# Designing a minibinder against RaiA

Our target is the ribosome-associated translation inhibitor RaiA from a Saprospiraceae bacterium.

Target sequence: MDIKVEKDVIEGTNYFDNYAREILQKYFLNYPFIESIKVFFRGSKHPSKKIKLQARLKGKDVFVEASGPKHDIALDLAVEKLRRQVEKYKSKRYKRAS

Starting binder: MSVKEMARAQVREMRRFEAALDAGELTADEAAPEISRLMEAYYAIVNRASAELSEGDAERIDRRLKRLGDRLWDKVADLNERAD

This is the structural model for those sequences.
């Protein structure tokens, strides 16, 4: 699974970049059909932090976003939205087997 | 080309993409790589504007591109769900 992080403000820190990669690997490593996840961070100077995720599943993209007062909160919310979409995709592929 | 000119060109590209989305001219598979490309390009312009322009000018570019980007993202997400 390939993870690419894009930021709209250069803050000069890798802390959140590394944190986002760790969280996404923790939750999505075990879905073999996820090819890549692209993360778009909305800058740290704004009062509302926004995270957008674009996941490439086999033959389909999934788009989610969330906002929060801090990037880690916004990321957790976006991850939950992505998890729901990933589970929906998985259910469609395996509904006859479940 | 100056950052301000780059920002104006980016707005035109994003508006053209929005018009194609609104007209139903793009499939979800066609739109997905385009929104990714446009988001990456706009982030690069905002970051360069922050480094090269006054705070006021950079903020104005950021706000305009953010508004367009958010709107395009929502439209592509909706298109992708309907194609599902």
């Amino acid at each position: 699974m390939d993870i690419k992080v894009e930021k709209d403000v250069i803050e000069g820190t890798n802390y959140f970049d590394n944190y986002a990669r760790e969280i996404l690997q923790k939750y999505f490593l075990n879905y073999p059909f996820i090819e890549s996840i692209k993360v778009f961070f909305r800058g740290s100077k704004h009062p509302s932090k926004k995270i957008k995720l674009q996941a490439r599943l086999k033959g389909k993209d999934v788009f989610v976003e969330a906002s929060g007062p801090k990037h880690d909160i916004a990321l957790d919310l976006a991850v939950e939205k992505l998890r729901r979409q990933v589970e929906k995709y998985k259910s469609k592929r395996y509904k006859r087997a479940s | 080309m100056s950052v301000k000119e780059m920002a104006r060109a980016q707005v035109r590209e994003m508006r053209r993409f929005e018009a194609a989305l609104d007209a139903g001219e793009l499939t979800a598979d066609e739109a997905a790589p385009e929104i990714s490309r446009l988001m990456e390009a706009y982030y690069a312009i905002v970051n360069r504007a922050s480094a090269e322009l006054s705070e006021g000018d950079a903020e104005r570019i950021d706000r305009r591109l953010k508004r367009l980007g958010d709107r395009l993202w929502d439209k592509v997400a909706d298109l992708n769900e309907r194609a599902d």

Nothing here is measured in a lab: every structure and every outcome is a computed prediction.

## Trial 1: S36→Q + E40→F + N47→Y

Taken together, S36→Q + E40→F + N47→Y appear to strongly disfavor predicted binding relative to the parent, our best design so far. In the parent, these helix 2 residues make polar contacts: S36 with target K38, E40 with target K4 and K38, and N47 with the backbone of target K7 and V9. The variant has no reliable pose, so we cannot apportion blame.

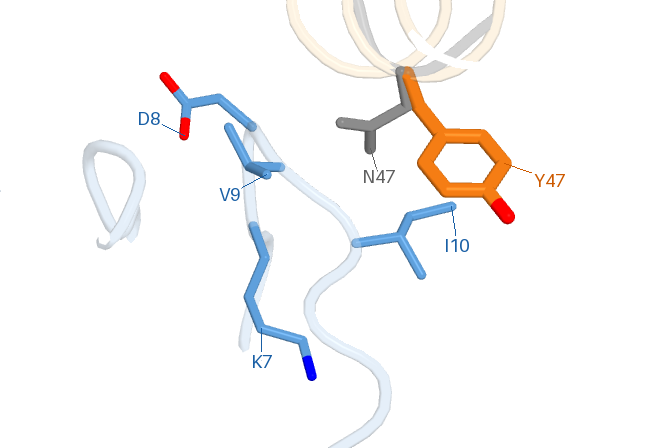
N47→Y near target K7, D8, V9 and I10, overlaid on the parent's pose, with the old side chain gray, the new orange and the target blue. The close-ups each come from a single predicted structure, whose polar contacts are dashed; the text goes by what most predictions agree on, which may be fewer bonds.

## Trial 2: I35→D

We try I35→D, and modelled binding drops sharply. Binder I35, on helix 2, rests against target F63; with aspartate, the complex cannot be placed with confidence. Burying a charge beside an aromatic ring is probably too costly.

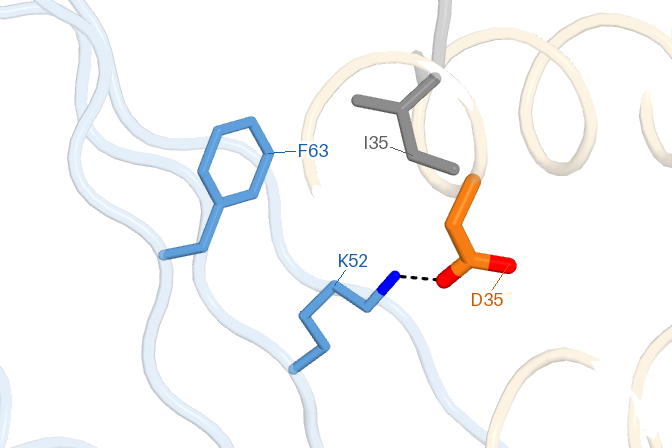
I35→D with target K52 and F63.

## Trial 3: A32→G + M39→R + K66→W

Predicted binding with A32→G + M39→R + K66→W worsens greatly. Glycine keeps the backbone hydrogen bond to target Q54 but loses contact with D61. Arginine, like the methionine before it, lies against target F40 and K52, but brings a positive charge to that lysine. Tryptophan, on helix 3, touches target R42 and K52. Charge repulsion is a plausible culprit, though not isolated.

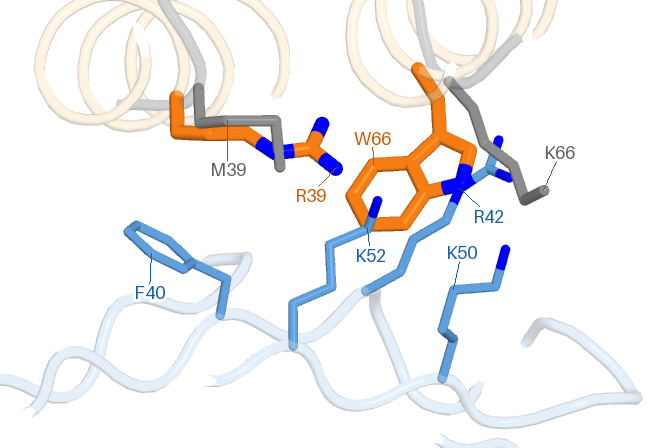
K66→W + M39→R with target F40, R42, K50 and K52.

## Trial 4: D62→K

Taken on its own, D62→K is predicted to strongly disfavor binding. Binder D62, on helix 3, forms a salt bridge with target R42 and a hydrogen bond with H46. Lysine finds no lasting partner. Those bonds apparently matter more than the aspartate's awkward proximity to target D8.

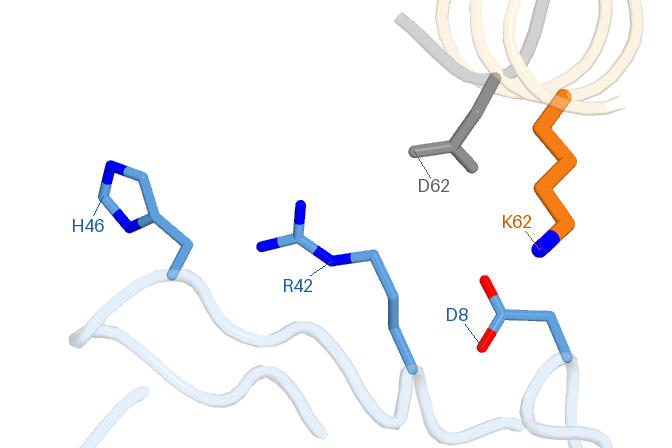
D62→K with target D8, R42 and H46.

## Trial 5: Y43→L + D70→L + V76→I

We try Y43→L + D70→L + V76→I, and computed binding falls steeply. In the parent, Y43 spans target E6 to D8, F40 and F41; D70 pairs with target K50 and K52; and V76 touches target F63. Losing a broad ring or a complementary charge could each hurt, but no dependable pose emerges to tell us.

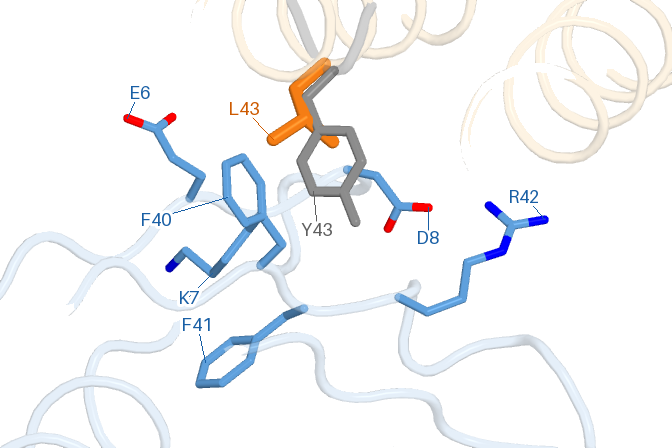
Y43→L, overlaid on the parent's pose, with target E6, K7, D8, F40, F41 and R42.

## Trial 6: A32→S + D74→N + N80→V

Predicted binding with A32→S + D74→N + N80→V holds. Serine keeps alanine's contacts and also reaches target F63. Asparagine removes a negative charge near target E65. Valine gives up a hydrogen bond to the backbone of target D61 but stays against F63. The mutations may be harmless or may offset one another; we keep the parent.

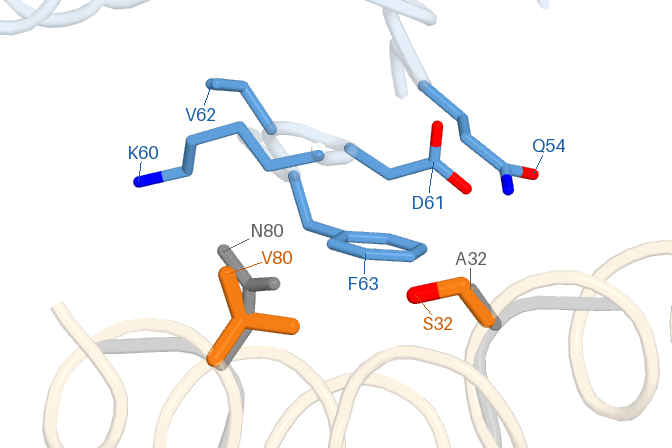
A32→S + N80→V with target Q54, K60, D61, V62 and F63.

## Trial 7: Y43→F + N47→T + N80→D

Together, Y43→F + N47→T + N80→D appear to strongly disfavor binding in the model. The binder docks differently, with residue 43 now against target F40, K52 and F63. Threonine lacks asparagine's hydrogen bonds to the backbone of target K7 and V9, and aspartate loses hold of target D61 and F63. With the pose changed, we cannot judge the mutations individually.

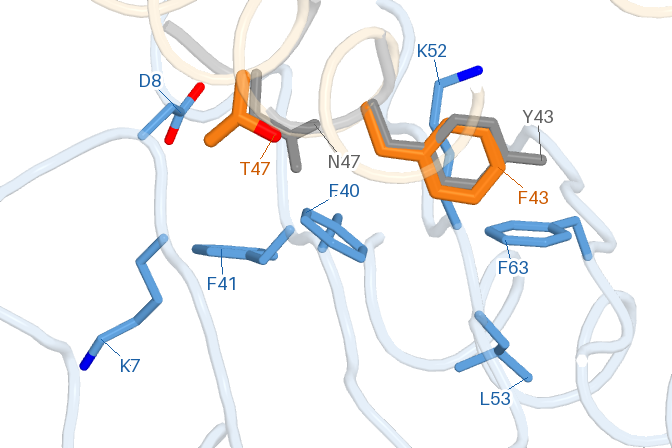
Y43→F + N47→T, with the parent laid onto the new pose, near target K7, D8, F40, F41, K52, L53 and F63.

## Trial 8: I35→Y + D70→E + E81→R

We try I35→Y + D70→E + E81→R, and predicted binding plunges, leaving no trustworthy pose. In the parent, binder E81 has no stable target contact, which casts suspicion on the other mutations. Tyrosine may crowd target F63, or the longer glutamate may fit poorly at target K50 and K52.

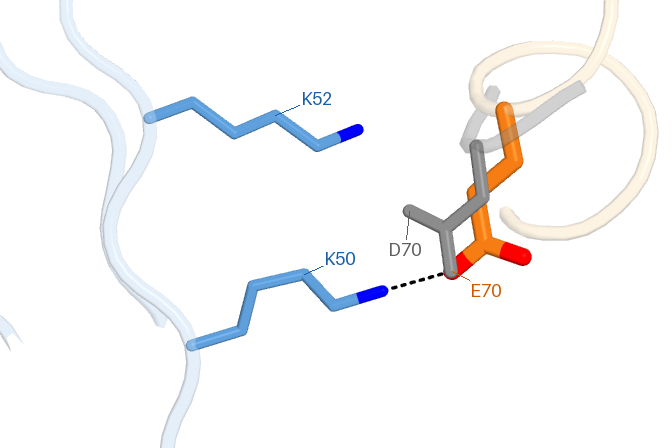
D70→E with target K50 and K52.

## Trial 9: Y43→F

Predicted binding with Y43→F improves. The binder's ring stays against target E6, K7, F40 and F41, and trades D8 for R42. Only the hydroxyl is gone, and it had no evident hydrogen bond to the target, so phenylalanine may spare the cost of burying a polar group. This becomes the parent, and it suggests that trial 7 suffered from the accompanying mutations.

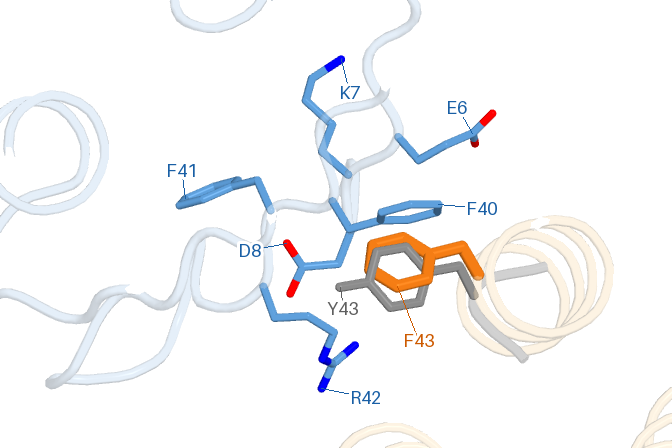
Y43→F with target E6, K7, D8, F40, F41 and R42.

## Trial 10: N47→H

Taken on its own, N47→H is predicted to disfavor binding. Asparagine hydrogen-bonds to the backbone of target K7 and V9. Histidine bonds to the backbone of D8 instead and leans on D8 and I10. The amide, which can donate and accept at once, seems the better match for this exposed backbone.

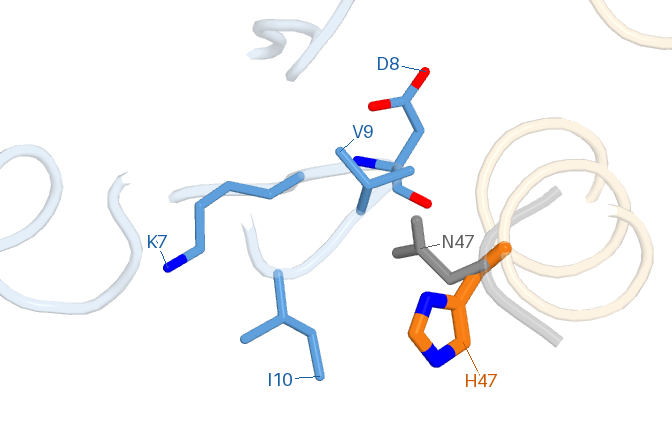
N47→H with target K7, D8, V9 and I10.

## Trial 11: A32→E

We try A32→E, and modelled binding drops sharply. Glutamate gains a hydrogen bond to the backbone of target D61 and touches F63, but the backbone bond to Q54 disappears and two acids now sit together. Since serine was tolerated in trial 6, size or charge is the likely problem.

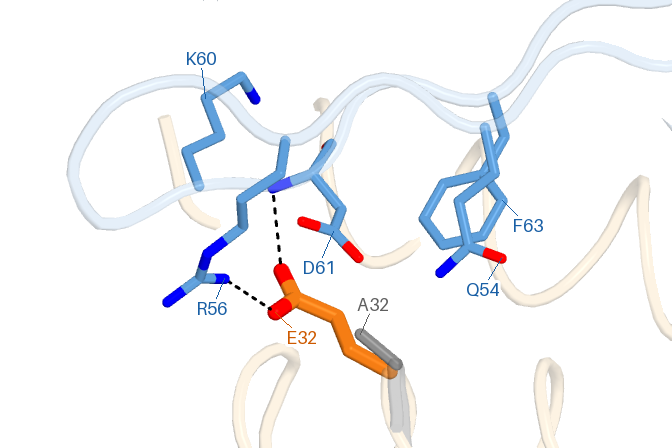
A32→E with target Q54, R56, K60, D61 and F63.

## Trial 12: D74→V

Computed binding with D74→V holds, and the parent stays. Valine removes the like charge near target E65 and only grazes that residue. Elsewhere, binder Y42 gains a hydrogen bond to target R42, while binder N80 loses its bond to target D61. Relieving this repulsion seems to buy little.

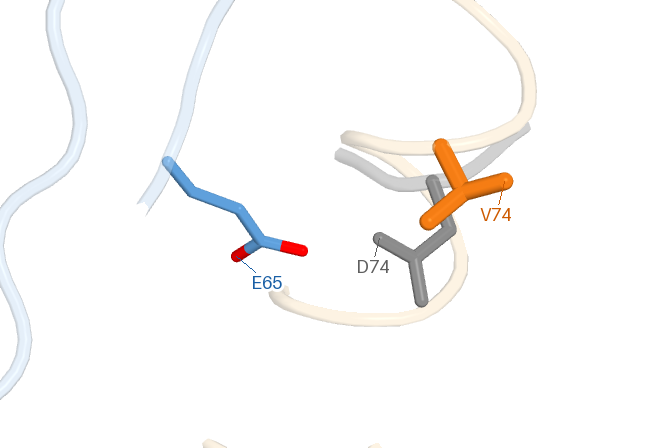
D74→V with target E65.

## Trial 13: E40→Y + F43→L + K66→H

As a set, E40→Y + F43→L + K66→H appear to disfavor predicted binding. Tyrosine lies against target K4 and E6 but forfeits the salt bridges to K4 and K38. Leucine no longer reaches target F41 or R42. Histidine adds a hydrogen bond to target D8, which apparently does not make up for those losses.

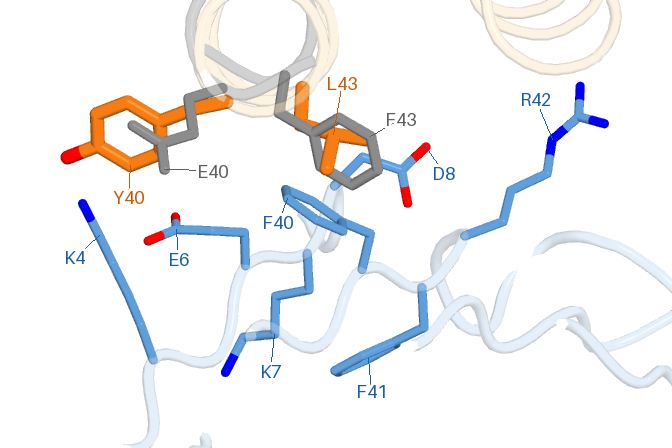
F43→L + E40→Y with target K4, E6, K7, D8, F40, F41 and R42.

## Trial 14: D29→G + S36→Q + E40→K

We try D29→G + S36→Q + E40→K, and predicted binding falls steeply. Binder D29 only skimmed target G59. Glutamine moves serine's hydrogen bond from target K38 to Q54, and lysine abolishes the salt bridges to target K4 and K38. Binder N47 and N80 also lose their bonds to the target backbone. The charge reversal is a reasonable suspect, though not tested alone.

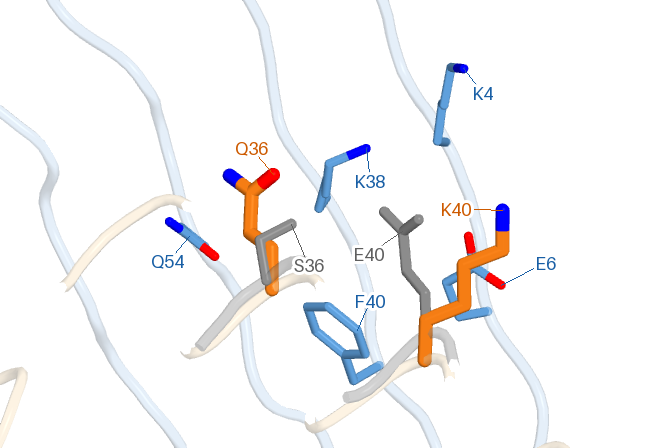
E40→K + S36→Q with target K4, E6, K38, F40 and Q54.

## Trial 15: S36→A + D74→N + N80→G

Modelled binding with S36→A + D74→N + N80→G worsens. Alanine cannot hydrogen-bond to target K38, and asparagine only brushes target E65. Glycine loses both the bond to target D61 and the contact with F63, and it tends to loosen helices. Position 74 has looked permissive, so the cost probably lies at 36 or 80.

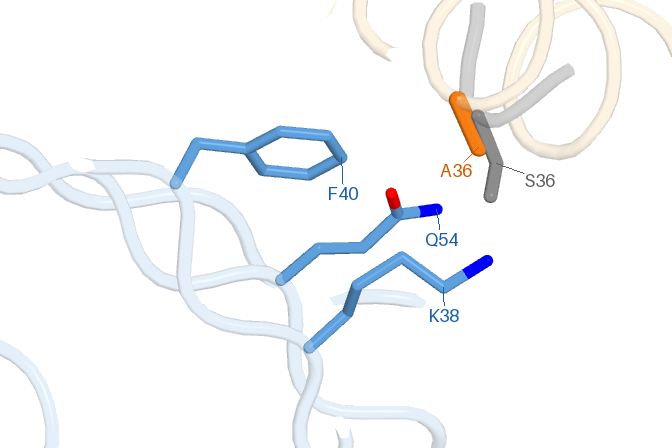
S36→A with target K38, F40 and Q54.

## Trial 16: M39→V + F43→Y + A77→Y

Together, M39→V + F43→Y + A77→Y are predicted to strongly disfavor binding. Valine still touches target F40 but falls short of K52. Tyrosine 43 restores the hydroxyl we shed earlier and loses target F41. Tyrosine 77 sits against target F63, while binder W73 loses contact with target Q54, perhaps through crowding.

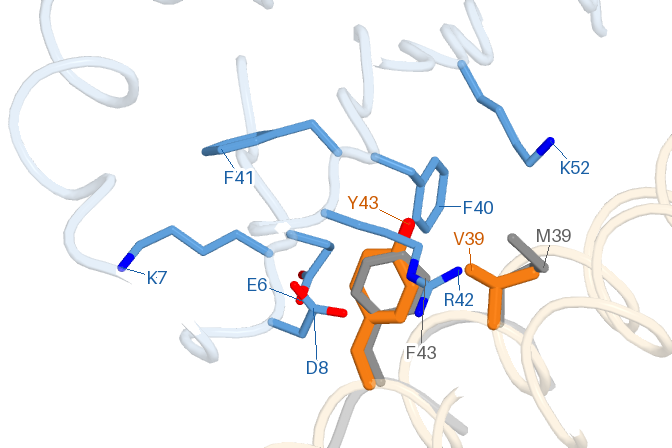
F43→Y + M39→V with target E6, K7, D8, F40, F41, R42 and K52.

## Trial 17: M14→I + A51→R + K66→W

We try M14→I + A51→R + K66→W, and predicted binding rises. Binder positions 14 and 51 have no persistent target contact before or after. Tryptophan replaces a lysine that sat near positive target K50, and lies against R42, K50 and K52; an aromatic face suits such long, cationic side chains. Binder Y42 gains a hydrogen bond to target R42, although binder D70 loses its salt bridge to target K50.

Tryptophan is the likeliest contributor, but it is not isolated, and it also appeared in the much poorer trial 3. We carry all three mutations into the new parent.

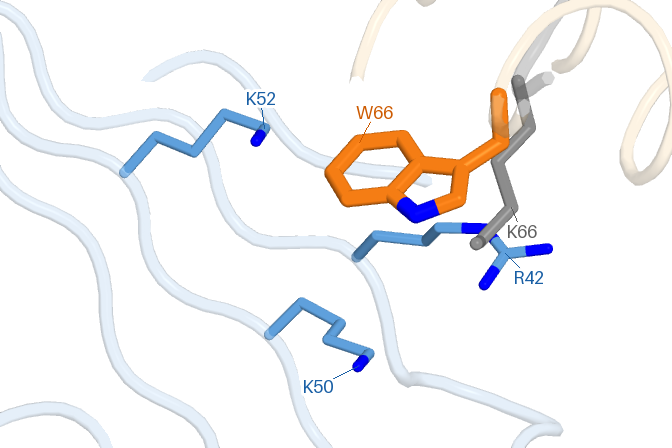
K66→W with target R42, K50 and K52.

## Trial 18: A9→R + S36→A + S50→A

Predicted binding with A9→R + S36→A + S50→A holds, so we keep the parent. Binder positions 9 and 50 make no regular target contact. Alanine 36 exchanges the hydrogen bond to target K38 for simple packing. That bond looks dispensable here, pointing tentatively to N80→G as the trouble in trial 15.

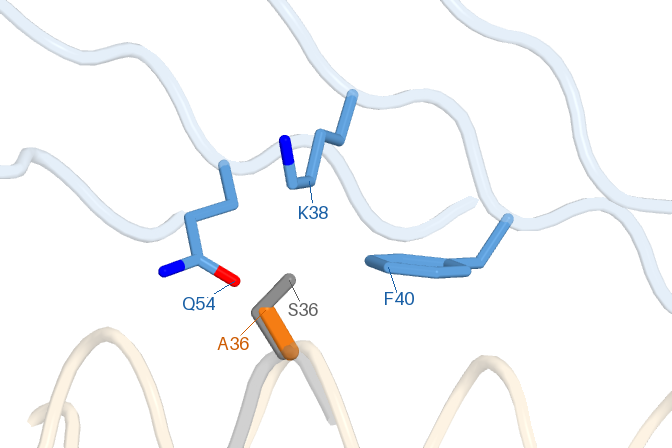
S36→A with target K38, F40 and Q54.

## The resulting design

The best design comes from trial 17 and carries M14→I + Y43→F + A51→R + K66→W. Its interface is modelled with confidence, and its predicted binding is far better than at the start.

Final binder: MSVKEMARAQVREIRRFEAALDAGELTADEAAPEISRLMEAYFAIVNRASRELSEGDAERIDRRLWRLGDRLWDKVADLNERAD

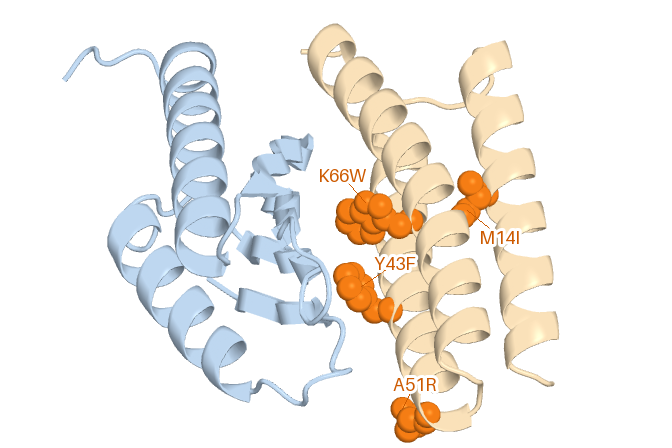
The whole final complex, target pale blue and binder pale orange, with side chains that differ from the start as orange spheres.

## What this target wants

The predictions favor a nonpolar core from helices 2 and 3 laid over target F40 and F63. Binder I35 and phenylalanine at 43 have the most direct support. M39, W73, V76 and A77 complete that core, though none is varied alone. Tryptophan at 66 appears to suit the target's basic patch of R42, K50 and K52.

Around the core, the predictions favor aspartate at binder 62 for target R42 and H46, asparagine at 47 for the backbone of target K7 and V9, and a small, uncharged residue at 32. Binder E40 and D70, which pair with target lysines, look worth keeping, on evidence from combined mutations only. Position 74 seems permissive, 36 accepts alanine, and 80 accepts valine.

The changes to avoid, by these predictions, are an acid at 32 or 35, lysine at 62, histidine at 47 and, less certainly, arginine at 39, lysine at 40, or glycine or aspartate at 80.